# Shaping a minibinder against a bacterial YprB protein

The target was a bacterial YprB protein containing a ribonuclease H-like domain. Its binding site included the exposed ring of Trp16, a nearby acidic pocket at Asp10 and Asp73, a basic loop around Arg104 and Lys106, and a stretch running from Lys119 into a helix bearing Gln125 and Trp129.

Target sequence: MNLMRVVTFDIETANWMSDTGSGDPADLTVAIVCIHDSETDTYSSYLESELPQMWNILERTDILVGYNSNHFDIPLLNKYYPGDLTKIKSLDLMQEVYAVLGRRLKLDTIAEATLGENKSASGAQSLQWWRAGEIEKVRAYCLKDVEITKKIMDYCLKNGSIKYKDLGKIREVKLDTSKWLAPAGGAMTFTLGL

The binder had 81 residues and met this site with its first helix, its third helix and a long loop.

Starting binder: SKEKLKEILEIIADILEDILDEVMRQSGKLIKDVFEDDEESSVSSSVSSAISSLNLAEAEKLLEILGEIIEIVYDMLEKLQ

Backbone model:
Amino acid sequence: MNLMRVVTFDIETANWMSDTGSGDPADLTVAIVCIHDSETDTYSSYLESELPQMWNILERTDILVGYNSNHFDIPLLNKYYPGDLTKIKSLDLMQEVYAVLGRRLKLDTIAEATLGENKSASGAQSLQWWRAGEIEKVRAYCLKDVEITKKIMDYCLKNGSIKYKDLGKIREVKLDTSKWLAPAGGAMTFTLGL
Amino acid sequence: SKEKLKEILEIIADILEDILDEVMRQSGKLIKDVFEDDEESSVSSSVSSAISSLNLAEAEKLLEILGEIIEIVYDMLEKLQ
């Protein structure tokens, strides 16, 4: 059993990317952040105003797991965080899939094929719910995406592959997961331009 | 049958998601899951052309309506499990 503290996370935003005028995820506003914490095996959620309550968890996180998180979630959350989240070892499952397939897949297509789980909503609905004040629907959607992301990670670690639906057919792609839960320096991370 | 209805609803959901993604892409209403260079799914040229005729207010309304319809389809799919 790996004793690394693994935090899986997802962010729902309060605005469209086009509302930023820049197309930069760091210019978005957080609606809610959801996590699964391997130390407690619990899910939690944090509205924008509650984000300081999660910093202690992130400071003790060994591996931060997400989907498209290196490009999207980490830059956005780093705007709020008083340190530098890029110093935490990051496992971006979309980047792992992209490295093998050469193209990006939606989380949903992997979840349906790999886990047999149906979607409950689209990402656009989360923002529409937020604008309508339906905070609990946004929370439930965010928690579900974290659960799905965690389950896909677990599946990959167990099976060395994922499945996805492509033009009505289930396809499988093999992934090298041997370094995912290794100490820092053992997994793929994005490189900061220095 | 229940199995056939489930299959039909899954097809409907896929089509609606493709339309939703195209509306977001053409209107510049982008979110985390919709990439400008993602070309693996597309709508027909006639649907794409119809979407291109929308102004921003019309596109925004269509996003709301599609989102509501998609939610209903997924609720129905859950009940058929």

All structures and binding effects here were computed, not measured, so they may be mistaken.

## The binder's loop and third helix

The first trial changed the binder's aspartate 37 to tryptophan and glycine 67 to histidine. Asp37, in the loop, had formed a salt bridge with the target's Arg104, while the backbone of Gly67, in the third helix, had hydrogen-bonded to the target's Gln125.

Computed binding went down, and the pair was dropped. The variant could not be placed reliably on the target. Losing the charge pair or fitting either new ring may have been costly, but the effects could not be separated.

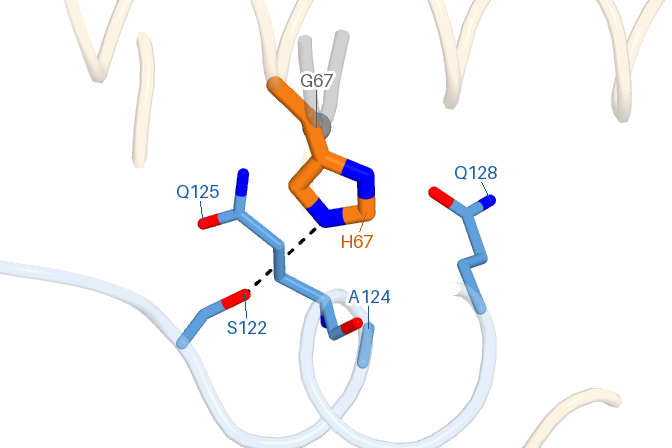
Glycine 67 to histidine near the target's Ala124, Gln125 and Gln128, with the old side chain gray, the new one orange and target residues blue. These views use one predicted model apiece and draw its polar contacts as dashes; a bond that most other predictions lack is treated as absent in the text.

Next came leucine 30 to valine in the loop and leucine 63 to glutamate in the third helix. Leu30 had shared a backbone hydrogen bond with the target's Met17. Leu63 had rested against the target's Trp16 and hydrogen-bonded through its backbone to Gln128.

This variant scored below the starting design and was discarded. Its binding position was uncertain. Valine's branching might have strained the loop, or glutamate's charge might have suited the tryptophan ring poorly.

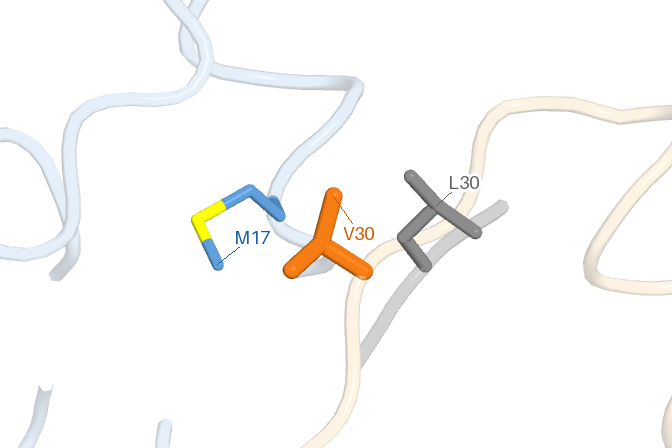
Leucine 30 to valine beside the target's Met17, with the variant overlaid on the earlier design's pose.

Another trial paired isoleucine 31 to alanine with glutamate 71 to glutamine. From the loop, Ile31 had nestled against the target's Trp16, Gly123 and Ala124. Glu71, in the third helix, had made a salt bridge to the target's Lys137.

The result was about level with the start, and neither mutation was kept. With no dependable model of the complex, however, the tie was weak evidence that either side chain was dispensable.

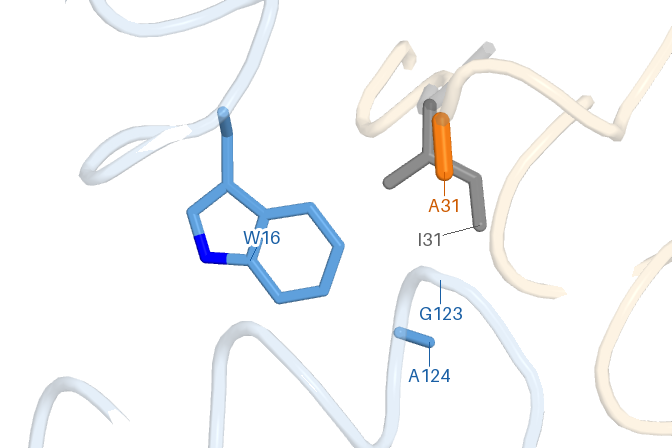
Isoleucine 31 to alanine near the target's Trp16, Gly123 and Ala124.

## Around the target's Trp16

The binder's lysine 29 to phenylalanine was tried alone. This loop lysine had lain along the target's Trp16 and formed a salt bridge with its Asp19.

The modelled interface improved, making this the best design so far. Phe29 kept the Trp16 contact and gave up the salt bridge, while the binder's Met24 lost touch with Trp16. A flat aromatic ring probably covered the tryptophan better than a flexible lysine, enough to outweigh an exposed charge pair.

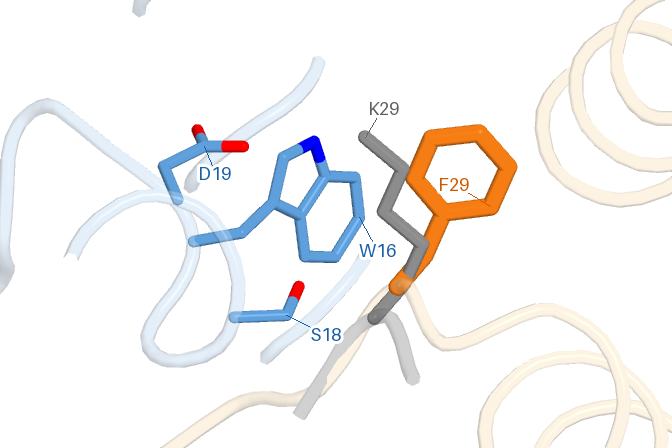
Lysine 29 to phenylalanine beside the target's Trp16, Ser18 and Asp19.

With Phe29 in place, the following trial changed leucine 63 to isoleucine, revisiting the residue that touched the target's Trp16 and bonded to Gln128.

Predicted binding held steady, so leucine stayed. Ile63 preserved both interactions, as might be expected of a similarly sized hydrophobic residue. Elsewhere, the binder's Asp37 lost its salt bridge to the target's Arg104, and its neighbor Asp38 came against that arginine.

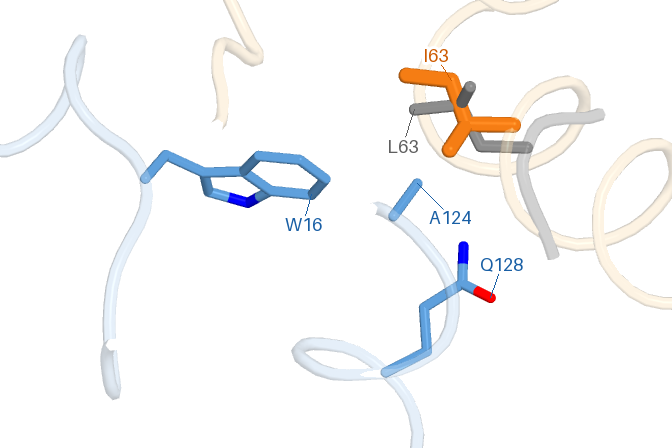
Leucine 63 to isoleucine near the target's Trp16, Ala124 and Gln128.

## Along the target's Gln125 helix

Glutamate 71 to methionine altered a binder residue that, in the best design so far, only grazed the target's Gln125 and Trp129.

The variant scored about the same and was set aside. Met71 settled against both residues, and the binder gained contacts from Asp14 to the target's Lys119 and from Leu30 to its Met17. However, the binder's Gly28 lost a backbone hydrogen bond to the target's Ser18. The gains and the loss may have cancelled.

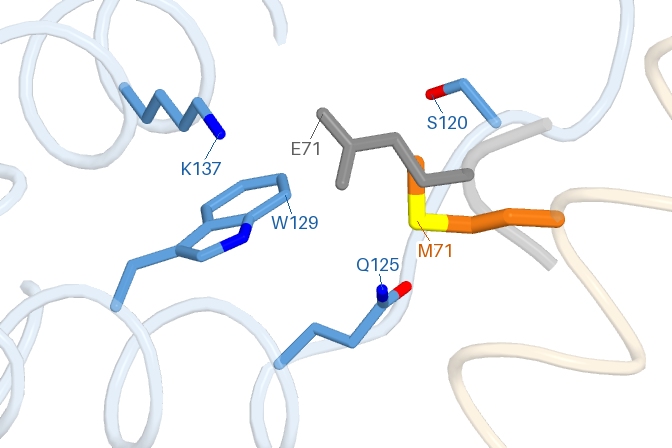
Glutamate 71 to methionine near the target's Gln125, Trp129 and Lys137.

One helical turn away, the binder's glycine 67 was changed to leucine. Lacking a side chain, it had made only marginal contact with the target's Gln125 in this design.

The mutation was predicted to strengthen binding and was carried forward. Leu67 lay against the target's Ala124, Gln125 and Gln128. The binder's Glu17 also gained a hydrogen bond to the target's Ser122, and Met24 returned to Trp16. Leucine probably filled empty space, and it favors a helix more than glycine does. The earlier histidine was more polar and rigid, though its accompanying mutation clouded the comparison.

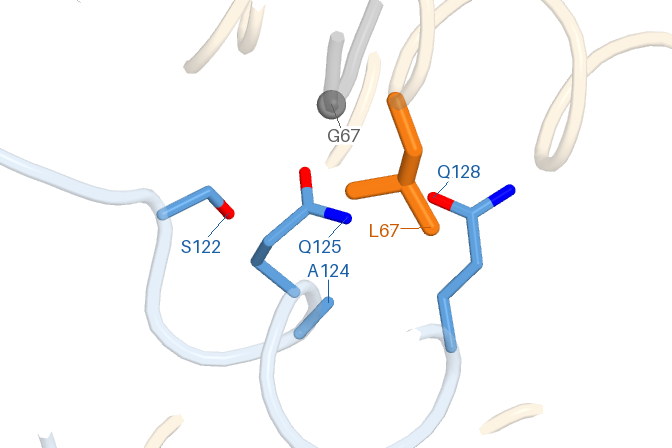
Glycine 67 to leucine beside the target's Ala124, Gln125 and Gln128.

The next trial combined methionine 24 to glutamine, leucine 63 to isoleucine and glutamate 71 to methionine. Met24, in the binder's first helix, had touched the target's Trp16 and Ala124, and Leu63 had also touched Trp16. Glu71 had by then come against the target's Gln125 and Trp129, with a hydrogen bond to Trp129 and a salt bridge to Lys137.

Computed binding went up, and all three mutations entered the best design so far. Gln24 only brushed methionine's former partners, Ile63 stayed on Trp16, and Met71 traded polar bonds for nonpolar contact with the target's Ala121, Gln125 and Trp129. The contacts did not clearly explain the gain. The mutations at 63 and 71 had each been neutral alone, but that was before Leu67 arrived, so Gln24 could not simply take the credit.

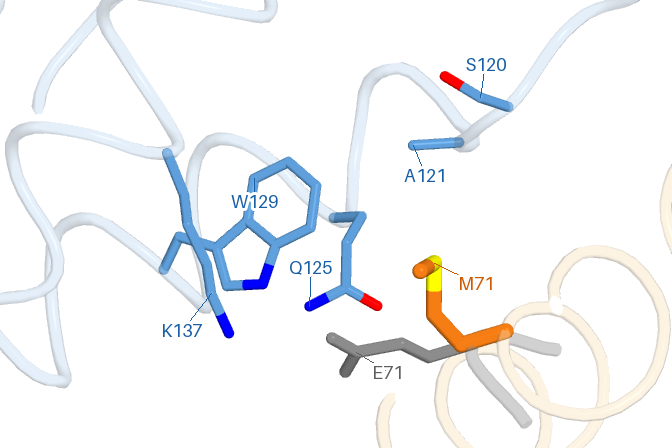
Glutamate 71 to methionine among the target's Ala121, Gln125, Trp129 and Lys137.

## The loop and the area near the target's Ser122

Aspartate 38 to glutamate lengthened a binder loop residue that had skimmed the target's Arg104.

The modelled interface was essentially unchanged, and aspartate was retained. Glu38 found no lasting partner, although the binder's Phe35 picked up the target's Leu105. Position 38 seemed too peripheral for the extra reach to matter.

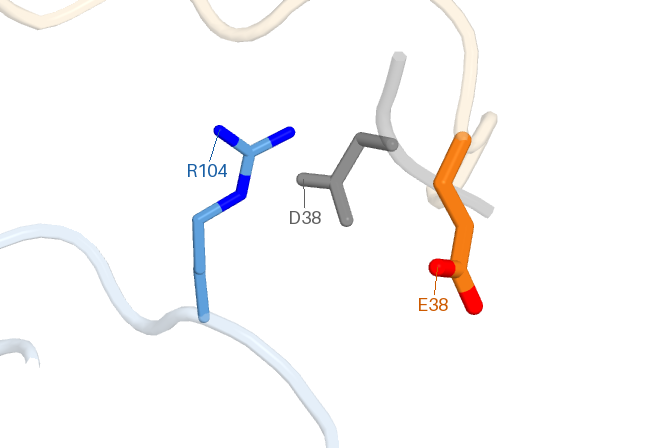
Aspartate 38 to glutamate near the target's Arg104.

Phenylalanine 29 to tyrosine then added a hydroxyl to the binder ring lying against the target's Trp16.

Computed binding hardly moved, so Phe29 remained. Tyr29 made the same contact and gained no hydrogen bond, suggesting that the ring was the useful feature.

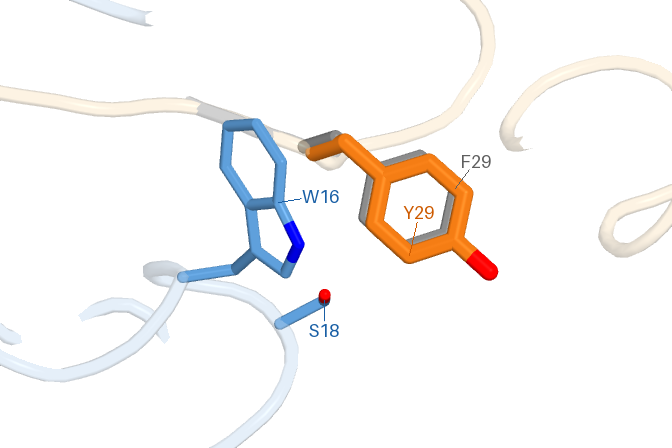
Phenylalanine 29 to tyrosine beside the target's Trp16 and Ser18.

In the third helix, isoleucine 70 to valine shortened a binder side chain that had only a glancing contact with the target's Ser122.

This variant scored far below the best design so far and was dropped. No trustworthy binding arrangement emerged. So faint a contact did not explain the loss; Ile70 may instead have supported the binder's own fold.

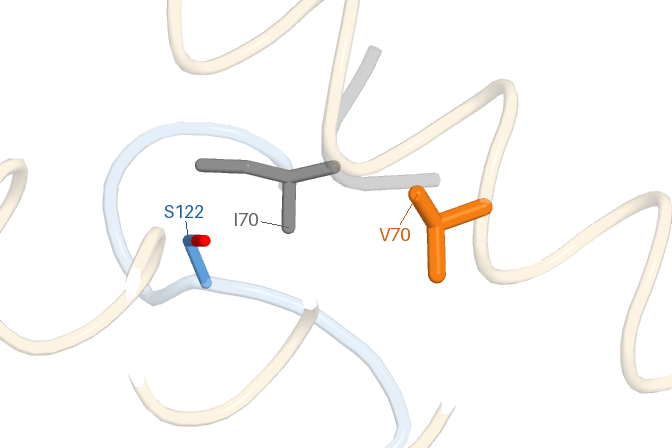
Isoleucine 70 to valine near the target's Ser122, with the variant superimposed on the earlier design's pose.

Back in the loop, a trial joined leucine 30 to methionine with isoleucine 31 to threonine. Leu30 had touched the target's Met17 and shared a backbone hydrogen bond with it, while Ile31 had sat against the target's Trp16, Gly123 and Ala124.

The modelled interface improved greatly, giving a new best design so far. Met30 kept only the backbone bond, and Thr31 stayed against Trp16 and Gly123. The binder's Asp33 gained a hydrogen bond to the Gly123 backbone. Its Asp14 formed a salt bridge with the target's Lys119, and its Glu17 moved from Ser122 to that lysine. Smaller, more polar threonine and unbranched methionine may have let the loop settle differently, but neither was tested alone.

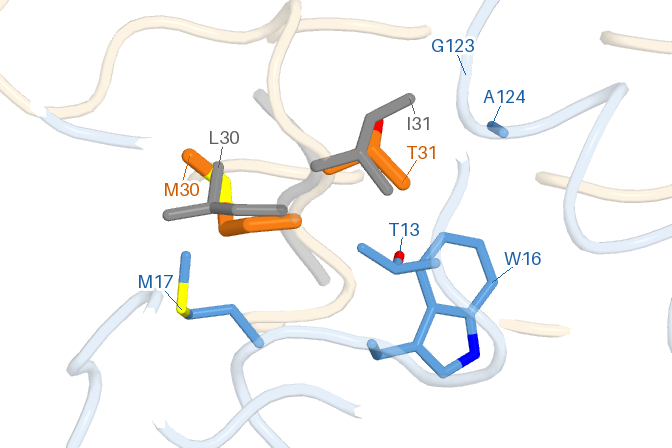
Isoleucine 31 to threonine and leucine 30 to methionine near the target's Trp16, Met17, Gly123 and Ala124.

## Facing the target's Lys119

The following trial made glutamate 17 to lysine in the binder's first helix and glutamate 78 to methionine in its third. Glu17 had lain against the target's Lys119 in a salt bridge, and Glu78 had just reached the target's Asn118.

The pair was predicted to weaken binding sharply and was discarded. The model could no longer position the binder with confidence. Turning attraction to Lys119 into repulsion was a plausible cause, although Met78 could have contributed.

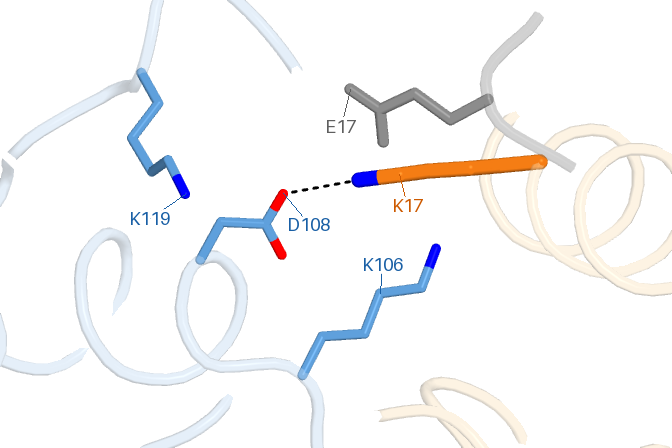
Glutamate 17 to lysine near the target's Lys106, Asp108 and Lys119.

Tyrosine 74 to aspartate replaced a third-helix ring that had leaned on the target's Lys119 and Ser120.

Computed binding fell, so Tyr74 stayed. Asp74 held no consistent contact, and the binder's Glu10 lost a salt bridge to the target's Lys165. The binder's Phe35 also left the target's Met94 and Arg104 for Met17, Pro25 and Phe72. Aspartate was probably too short to replace the ring's broad contact, despite the positive charge nearby.

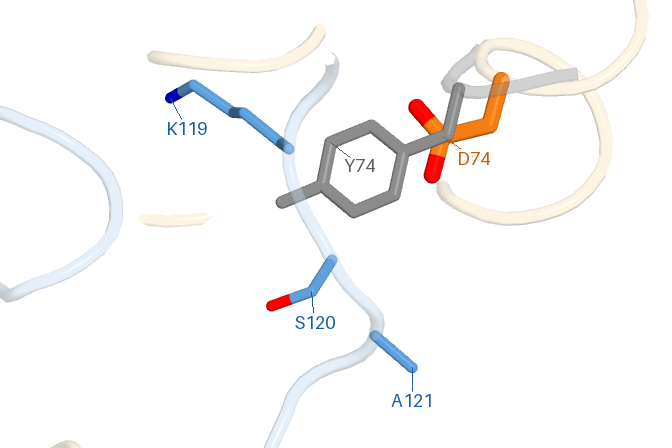
Tyrosine 74 to aspartate beside the target's Lys119, Ser120 and Ala121.

## Binder positions outside the contact surface

Alanine 13 to glutamate, in the first helix, was tried with aspartate 38 to glutamate in the loop. Neither original residue had maintained contact with the target.

The modelled interface deteriorated severely, and both mutations were left behind. The binder's placement became unreliable, and contacts offered no explanation. Since Glu38 had been neutral in an earlier design, suspicion fell on Glu13, which may have crowded its neighbors or added too much local negative charge.

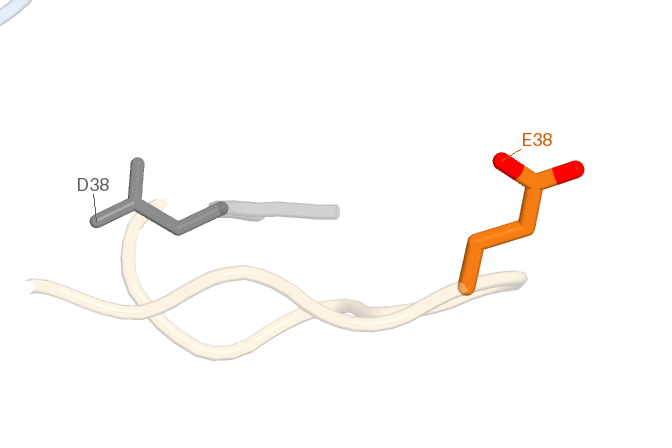
Aspartate 38 to glutamate, overlaid on the earlier design's pose, with no target residue close enough to draw.

Isoleucine 72 to valine trimmed a third-helix residue that had no regular partner on the target.

Predicted binding stayed about level, and isoleucine was kept. Val72 likewise remained clear of the target, and the binder apparently tolerated a smaller side chain there.

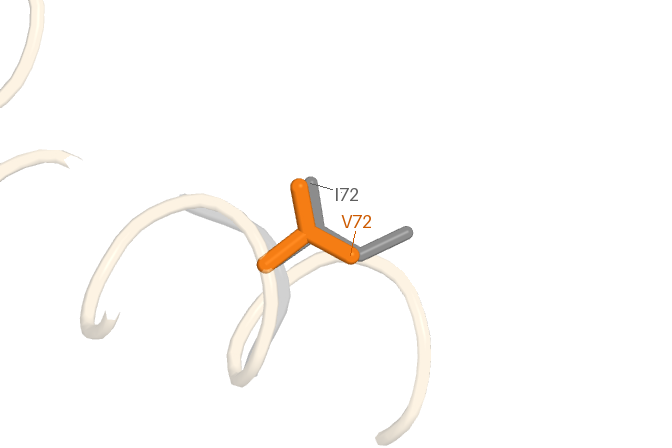
Isoleucine 72 to valine, with no target residue near enough to show.

## What this target wants from a binder

The best design overall carried Gln24, Phe29, Met30, Thr31, Ile63, Leu67 and Met71. It scored far above the start, and its interface was predicted with confidence.

Final binder: SKEKLKEILEIIADILEDILDEVQRQSGFMTKDVFEDDEESSVSSSVSSAISSLNLAEAEKLIEILLEIIMIVYDMLEKLQ

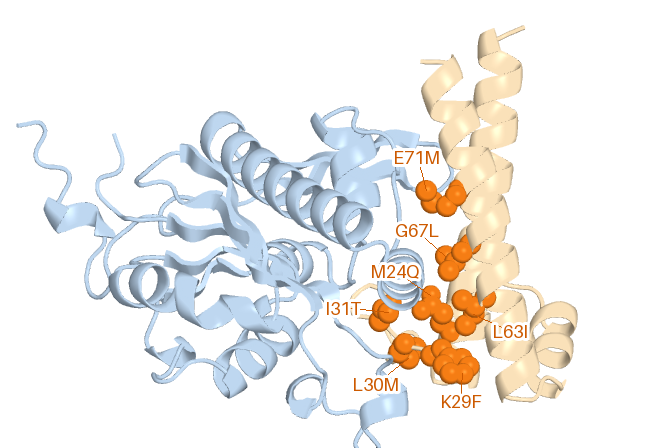
The final complex, with the target pale blue, the binder pale orange and side chains that differ from the start as orange spheres.

In the binder's loop, the predictions favored an aromatic ring at 29 against the target's Trp16, with Met30 and Thr31 as a pair. Backbone bonds from positions 28 and 30 held the target's Ser18 and Met17. The binder's Lys32 paired with the target's Asp10 and Asp73, and Phe35 lay against Met94 and the basic loop, though neither was mutated to test its importance.

Along the third helix, they favored leucine at 67 against the target's Ala124, Gln125 and Gln128, and a large ring at 74 over Lys119 and Ser120. Methionine at 71 fitted beside the target's Trp129 but helped only as part of a combination.

Around the edges, the favored design met positive charges with acids: binder Glu10 with target Lys165, Asp14 and Glu17 with Lys119, Asp21 with Lys106, Asp37 with Arg104, and Glu60 with Arg131. The predictions argued against valine at binder position 70 and aspartate at 74 and, less certainly, against lysine at 17 or glutamate at 13 or 63. They also favored caution with residues that hardly met the target, since changing these produced some of the largest computed losses.